The starting design is an antibody Fv that sits against a helix and the neighbouring strand of its target, a thiamine-binding protein domain-containing protein from Chitinophagaceae. All structures and binding outcomes here are computer predictions, not measurements.

Target: MNTFTARVELHSASPIDYNNLYMEMQQESLVAAGPKAEGGNVEFKSKDKSSINEVIDAVVRAASKTGKKFSFTVMKDKNLDKLESRMRYHLQH

Starting design: VH: EVQLVESGGGLVQPGGSLRLSCAASGFTFSDYGMNWVRQAPGKGLEWVANIESDGDDTYYVDSVRGRFTISRDNAKNSLYLQMNSLRAEDTAVYYCARDQDKLGGYTFPDLDYWGQGTLVTVSS VL: DIQMTQSPSTLSASVGDRVTITCRASQSVGLSLAWYQQKPRKAPKLLIYKALLEQSGVPSRFSGSGSGTEFTLTISSLQPDDFATYYCQQTNSYPLTFGGGTKVEIK

This is the structural model for those sequences.
């Protein structure tokens, strides 16, 4: 069973926008990894996705529904430490 | 600055062979999957082949399977396409193109950088 | 293989017009769709990926929408630099098939 971590940051966003993000992520079965925040870079874990592409699509669907520009990364948990030091993706929308 | 430069195109008779090269610079070549895409004169784009960043897995469009071989030399920052048993319908400009995503996280097979292409003409 | 049908094949428009181009997949590709711009004798340029996301450096007048089998590229106010041929490509499964292209011409 593969697990994935998504990190998302909304740009020019209010606490209301982050509440919406959490709601939309929950609809995609992406569970908040820690206390909910009102801003900044926030983390989610996948529960029921079998491929990274499914997780990426879910993040894009959920974050896009906030109407805010965003950046994000998605990684398999087993590869997370290896990649954090080498790469940071800015996925402009 | 990311650059991809194709070479090795030319005129060849049907049944002949040709080897295309793509020289990469401005990025860590070994982190990226690479592709060949072709475009026949006056026609649309056709994806031809992909090779993963470490060279382990390759994929081909059915029309070239068994005739074309994609390969890479990460030490030389180079991508290759060996084309055998060439046919008139293989006549096209051949582009090399980079997968958008990096090694180890996730893959977007979207092609974010392209070379300017090299022309292959298969004619008697 | 997933067939991609692009429409229209040719479109005439004036500077300032809102332009929409449609791409239809023979089966669902989720959000795995890219849009490219190509000018004569030039390599294609990635505009949109994952159906919705603008590539870095792409003007904000370009936007993508859709999911599953139907996708749209929109240019909100056509500029002189935008007269080109546009291609969609599904990126869900190999082979990574392209649409037939839409040529946007000066009216």

Numbering runs sequentially along each chain. In CDR-H3, heavy-chain Tyr106 rests against target Ile52, Ile56, Val74 and Tyr89, and heavy-chain Phe108 joins it at Ile56. Light-chain Leu31 lies across target Asp57, Val60 and Arg61, with a backbone hydrogen bond to Asp57. Light-chain Lys50 touches target Ile56, hydrogen-bonds to Asn53 and forms a salt bridge with Asp57, while light-chain Leu53 covers target Val60 and Phe70.

Each variant is compared with the parent sequence, meaning the best design so far.

## Variant 1

The predicted verdict on heavy-chain Leu111→Pro with light-chain Asn92→Tyr is improved binding, so this becomes the parent sequence. Heavy-chain position 111 has no stable target contact before or after, and light-chain position 92 only grazes target Asn53 either way. The pose shifts, perhaps because proline restricts the CDR-H3 backbone, but neither mutation can be credited alone.

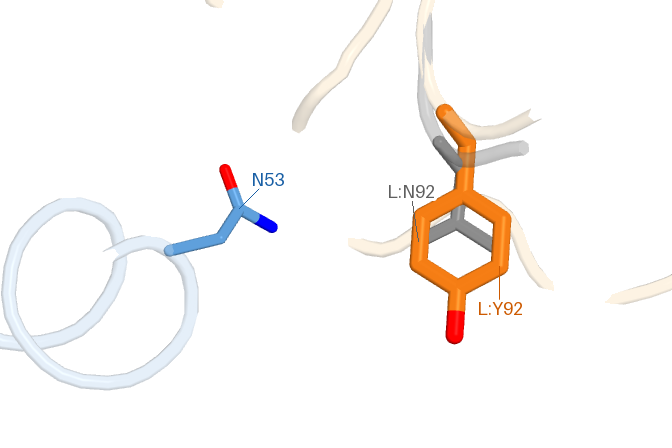
Light-chain Asn92→Tyr near target Asn53, with the old side chain gray, the new one orange and the target's residues blue. Only one of the repeated predictions is pictured each time, with dashes for its possible hydrogen bonds; some don't hold up in repeat predictions, and the text doesn't count them.

## Variant 2

Provided light-chain Ser32→Arg, Tyr49→Phe and Leu52→Lys are present, the binder's hold is expected to loosen sharply. In the parent sequence, Tyr49 leans on target Tyr89, Ser32 brushes target Asn53, and Leu52 skims target Val60 and Ser64. Two long cations may fit this rim poorly, but the variant cannot be placed reliably, so its contacts are unknown.

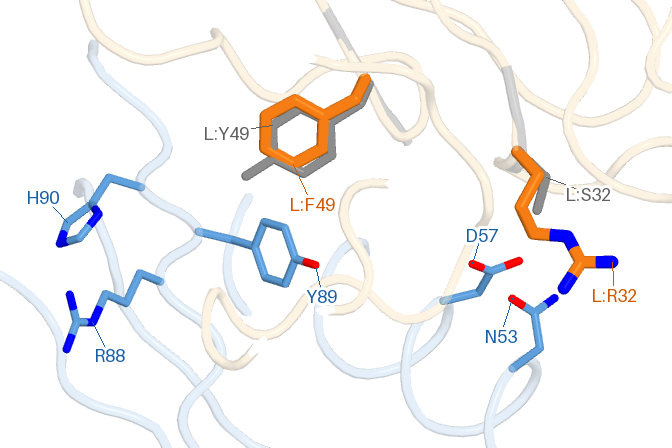
Light-chain Ser32→Arg and Tyr49→Phe, overlaid on the parent pose, with target Asn53, Asp57 and Tyr89.

## Variant 3

The heavy-chain Asp101→Asn, Phe108→Ile and Asp110→Asn variant binds the target better, according to the prediction, and is carried forward. Phe108 lay against target Ile56 and Tyr89, whereas Ile108 makes no lasting contact. The other two positions make none before or after. The pose shifts, and light-chain Leu52 settles against target Arg61. Removing two negative charges may help, and the phenyl ring appears dispensable in this combination.

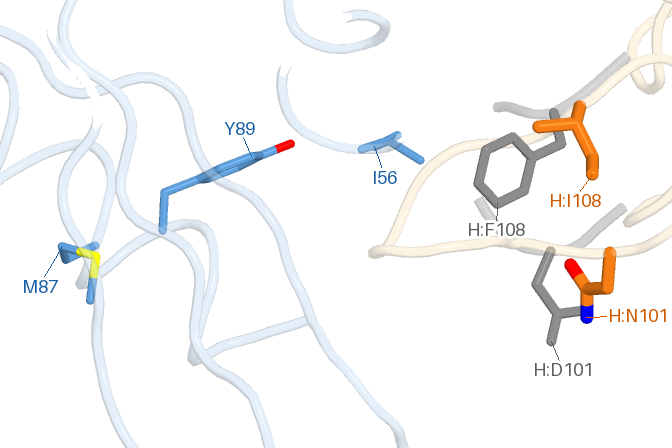
Heavy-chain Phe108→Ile and Asp101→Asn with target Ile56, Met87 and Tyr89.

## Variant 4

For heavy-chain Leu103→Phe with light-chain Leu31→Ile and Leu53→Phe, the computed call is far worse, with no dependable pose. In the parent sequence, heavy-chain Leu103 nestles against target Ile56 and Phe72, while both light-chain leucines meet target Val60. All three replacements are hydrophobic, which suggests that shape matters as well as greasiness.

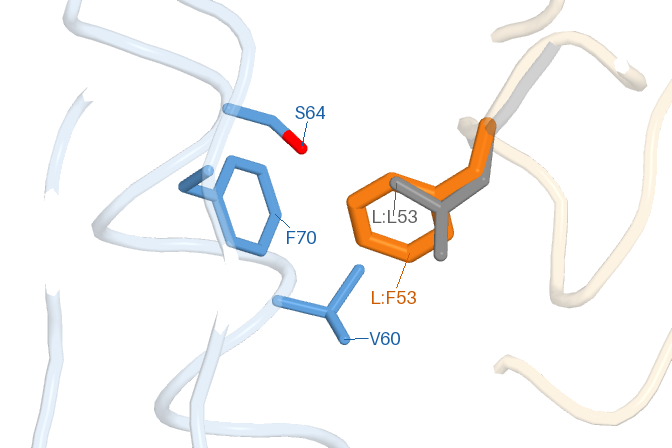
Light-chain Leu53→Phe, overlaid on the parent pose, with target Val60, Ser64 and Phe70.

## Variant 5

With light-chain Leu31→Phe, Leu53→Thr and Tyr92→Arg, this binder is predicted to grip the target much worse. No clear pose emerges. Phenylalanine may crowd the helix where Leu31 fitted, and threonine offers less nonpolar surface to target Val60 and Phe70. Tyr92 had only a glancing contact with target Asn53 to lose.

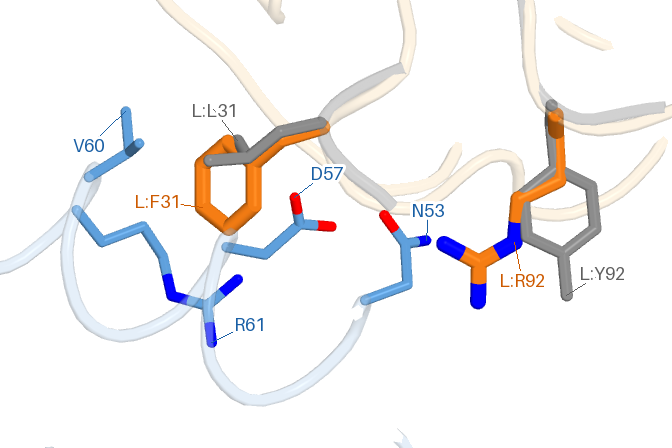
Light-chain Leu31→Phe and Tyr92→Arg, overlaid on the parent pose, with target Asn53, Asp57, Val60 and Arg61.

## Variant 6

What heavy-chain Gly104→Ser with light-chain Ser32→Asn and Leu52→Tyr produces is much weaker predicted binding, and an uncertain pose. Gly104 makes a backbone-to-backbone hydrogen bond with target Val74, possibly using a geometry that a side chain would disturb. Tyrosine may also be too bulky where Leu52 meets target Arg61.

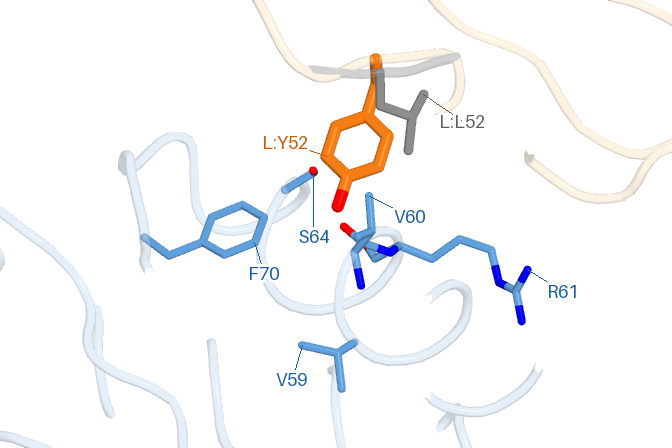
Light-chain Leu52→Tyr, overlaid on the parent pose, with target Val60, Arg61, Ser64 and Phe70.

## Variant 7

The modelled verdict on heavy-chain Glu52→Asp and Pro109→Lys is reduced binding, so the parent sequence stays. Neither position holds a target contact before or after. Elsewhere, light-chain Glu54 gains a salt bridge to target Lys69, while light-chain Leu52 comes off target Arg61. The effect looks indirect, and a new salt bridge evidently does not guarantee a gain.

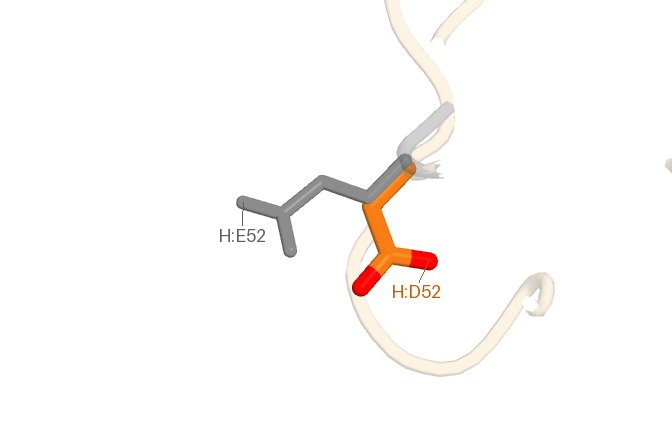
Heavy-chain Glu52→Asp, with the parent laid onto the new pose and no target residue close enough to draw.

## Variant 8

Once heavy-chain Gly105→Tyr and Tyr106→Phe and light-chain Leu53→Lys are present, the predicted hold loosens greatly, leaving no trustworthy pose. Tyr106 hydrogen-bonds to the backbone of target Val74, and phenylalanine lacks its hydroxyl. The variant also adds bulk where Gly105 skirted target Phe72, and a charge where Leu53 covered nonpolar surface. Any of these could be responsible.

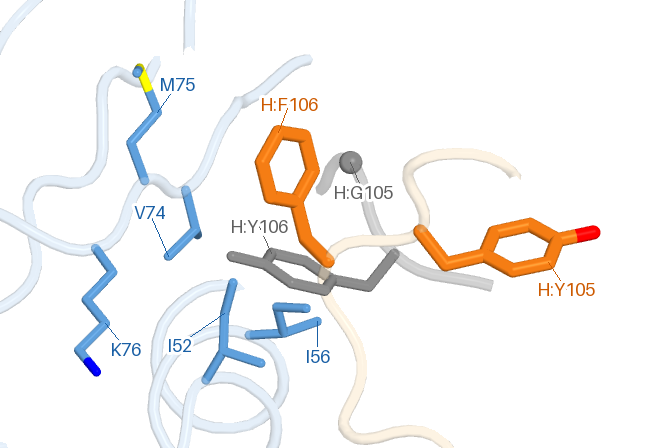
Heavy-chain Tyr106→Phe and Gly105→Tyr with target Ile52, Ile56 and Val74.

## Variant 9

The heavy-chain Gly33→Ile and Glu52→Asp variant is expected to bind the target far worse. Neither site engages the target in either design, yet the pose moves. Light-chain Lys50 gains contact with target Ile56 and Val60, but heavy-chain Tyr106 loses target Ile52 and light-chain Leu52 loses target Arg61. Glu52→Asp is shared with variant 7, which makes it a suspect without isolating it.

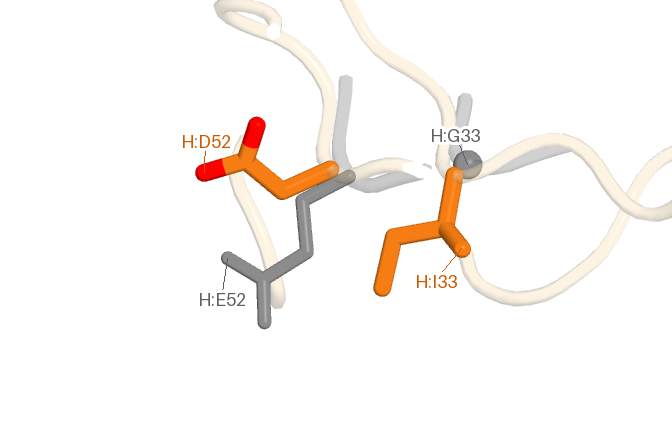
Heavy-chain Glu52→Asp and Gly33→Ile, with the parent laid onto the new pose and no target residue close enough to draw.

## Variant 10

For heavy-chain Gly33→Ile, Asp99→Ser and Pro109→Lys, the predicted call is better, and all three enter the parent sequence. None has a persistent target contact before or after, so the contacts do not explain the gain. Gly33→Ile and Pro109→Lys each fared badly alongside Glu52→Asp, so context seems to matter. As in variant 3, CDR-H3 becomes less negative, which may favor its bound shape.

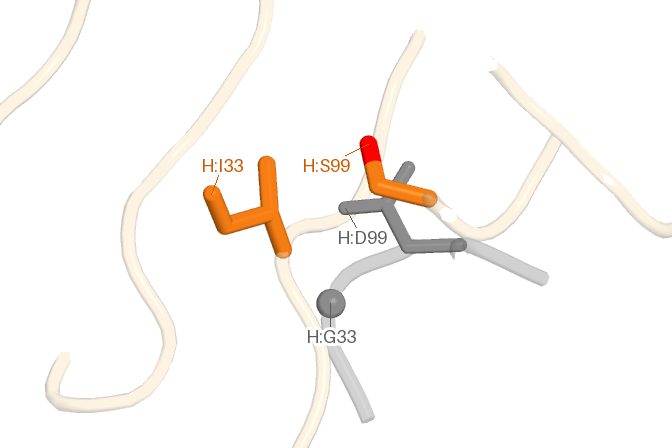
Heavy-chain Gly33→Ile and Asp99→Ser, with no target residue close enough to draw.

## Variant 11

With heavy-chain Leu103→Phe and light-chain Gly30→Arg and Ser32→Tyr, the modelled grip is much worse, and the pose is unresolved. A rigid ring may not fit Leu103's place against target Ile56 and Phe72. Gly30 and Ser32 only graze target Asp57 and Asn53, respectively, but light contact need not mean spare room.

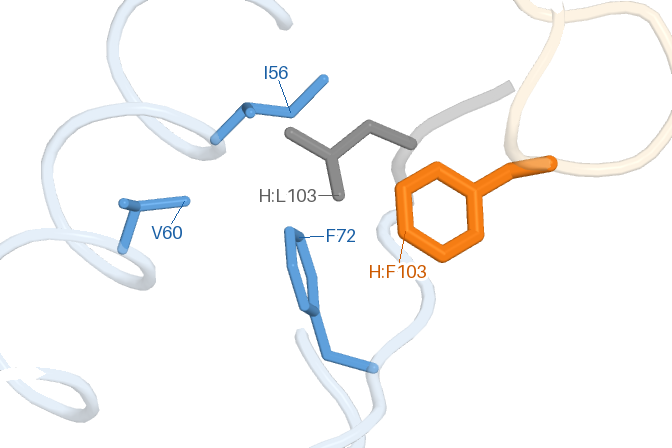
Heavy-chain Leu103→Phe, overlaid on the parent pose, with target Ile56, Val60 and Phe72.

## Variant 12

What heavy-chain Tyr106→His with light-chain Leu31→Lys and Leu53→Phe produces is far weaker computed binding, without a convincing pose. Histidine is shorter than tyrosine and may fail to cover target Ile52 and Ile56 while reaching the Val74 backbone. Lysine near target Asp57 sounds attractive, but Leu31 also touches the target's nonpolar Val60 and positive Arg61.

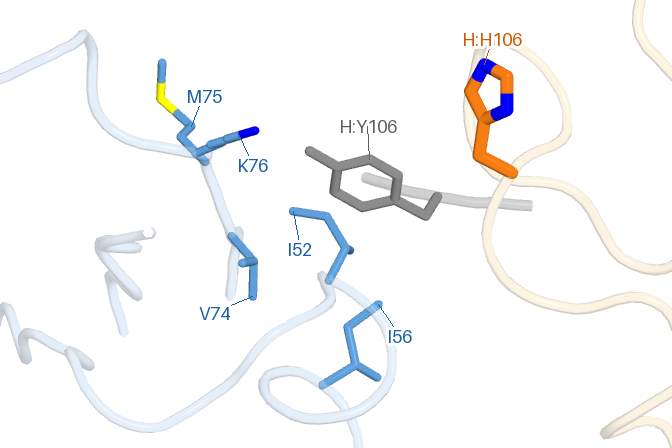
Heavy-chain Tyr106→His, overlaid on the parent pose, with target Ile52, Ile56 and Val74.

## Variant 13

The predicted verdict on light-chain Leu31→Met and Tyr92→Trp is greatly reduced binding, with no reliable placement. Methionine is usually a mild substitution, but its flexible, unbranched chain may not reproduce leucine's fit over target Asp57, Val60 and Arg61. The larger ring near target Asn53 could equally be the problem.

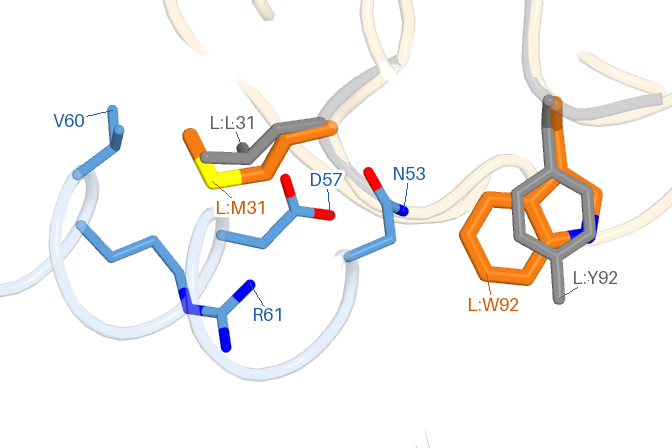
Light-chain Leu31→Met and Tyr92→Trp, overlaid on the parent pose, with target Asn53, Asp57, Val60 and Arg61.

## Variant 14

Provided heavy-chain Leu103→Tyr and Tyr106→Gln and light-chain Leu53→Pro are present, the hold is predicted to loosen drastically. The original residues together cover a hydrophobic patch of target Ile52, Ile56, Val60, Phe70, Phe72 and Val74. The new pose is uncertain, but tyrosine adds bulk, glutamine gives up a ring and proline may distort CDR-L2.

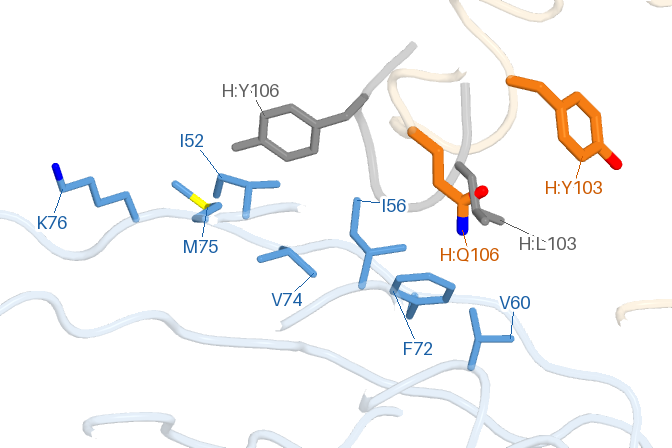
Heavy-chain Tyr106→Gln and Leu103→Tyr, overlaid on the parent pose, with target Ile52, Ile56, Phe72 and Val74.

## Variant 15

The light-chain Leu31→His and Leu53→Thr variant binds much worse in the prediction and finds no settled pose. Both leucines touching target Val60 become more polar, which probably suits that surface poorly. With the heavy chain unchanged, at least one of these leucines appears important.

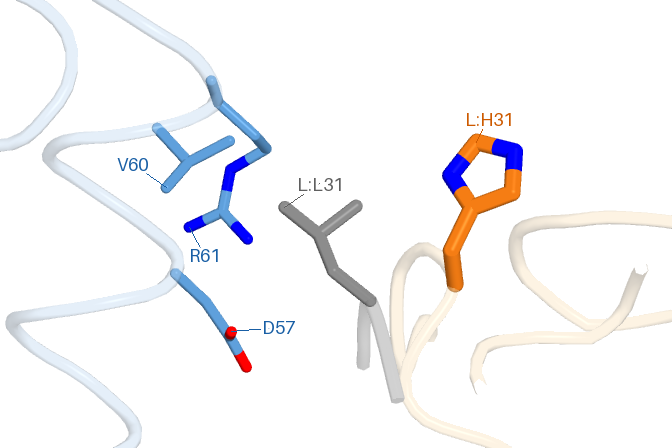
Light-chain Leu31→His with target Asp57, Val60 and Arg61.

## Variant 16

For heavy-chain Leu103→Arg with light-chain Leu52→Ala and Tyr92→Trp, the modelled call is far worse, and the new contacts cannot be assigned. Arginine would bring a charge to target Ile56 and Phe72, while alanine is probably too short to keep Leu52's contact with target Arg61. Tyr92→Trp, shared with variant 13, may also contribute.

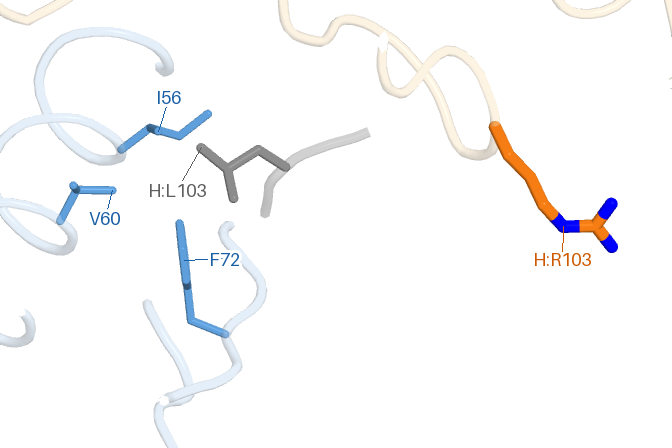
Heavy-chain Leu103→Arg, overlaid on the parent pose, with target Ile56, Val60 and Phe72.

## Variant 17

With heavy-chain Tyr106→Thr and light-chain Gly30→Glu and Leu31→Glu, this binder is expected to grip the target much worse, and no firm pose results. Both glutamates replace residues beside target Asp57, inviting repulsion. Threonine is likely too small to span target Ile52, Ile56 and Val74.

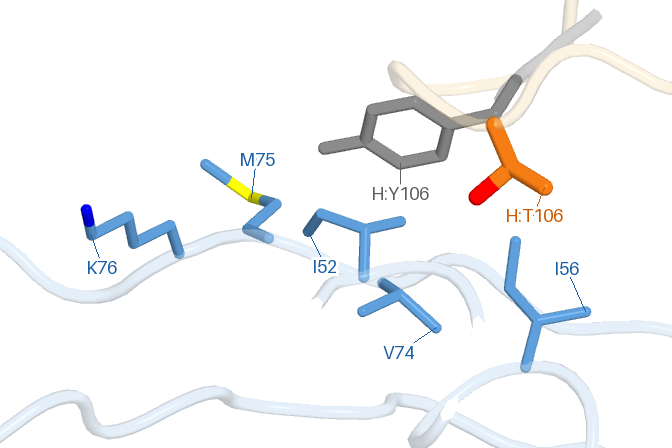
Heavy-chain Tyr106→Thr, overlaid on the parent pose, with target Ile52, Ile56 and Val74.

## The resulting design

The best design is variant 10, predicted to bind far better than the start. It carries heavy-chain Gly33→Ile, Asp99→Ser, Asp101→Asn, Phe108→Ile, Pro109→Lys, Asp110→Asn and Leu111→Pro, plus light-chain Asn92→Tyr.

Final design: VH: EVQLVESGGGLVQPGGSLRLSCAASGFTFSDYIMNWVRQAPGKGLEWVANIESDGDDTYYVDSVRGRFTISRDNAKNSLYLQMNSLRAEDTAVYYCARSQNKLGGYTIKNPDYWGQGTLVTVSS VL: DIQMTQSPSTLSASVGDRVTITCRASQSVGLSLAWYQQKPRKAPKLLIYKALLEQSGVPSRFSGSGSGTEFTLTISSLQPDDFATYYCQQTYSYPLTFGGGTKVEIK

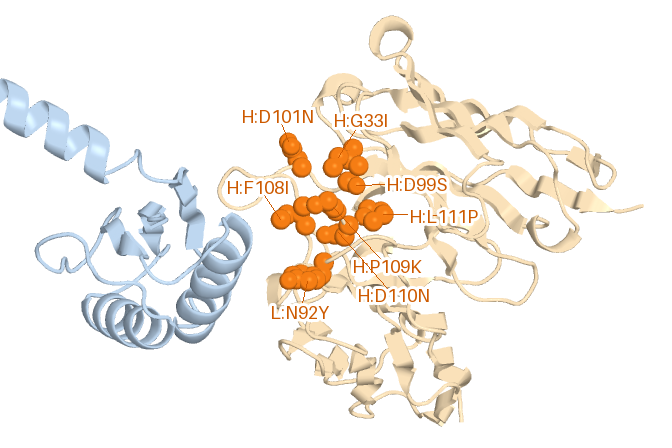
The final complex, with the target pale blue, the binder pale orange and side chains that differ from the start as orange spheres.

The predictions favor a closely fitted hydrophobic surface secured by a few polar bonds. On the heavy chain, that means leucine at 103 against target Ile56 and Phe72, glycine at 104 pairing with the backbone of target Val74, and tyrosine at 106 supplying both a ring and a hydrogen bond. On the light chain, it means leucines at 31, 52 and 53 over the target's Val60, Arg61 and Phe70 patch. Light-chain Lys50 complements target Asn53 and Asp57, though no variant tests it.

The gains come from combinations that mostly change residues off the interface, and two of them make CDR-H3 less acidic. The predictions disfavor combinations that put rings, charges or polar groups in place of the contact leucines, replace heavy-chain Tyr106, or enlarge the small residues at the rim. Every variant carries several mutations, so these preferences are inferences, but they point toward preserving the contact core and adjusting the loop residues that support it.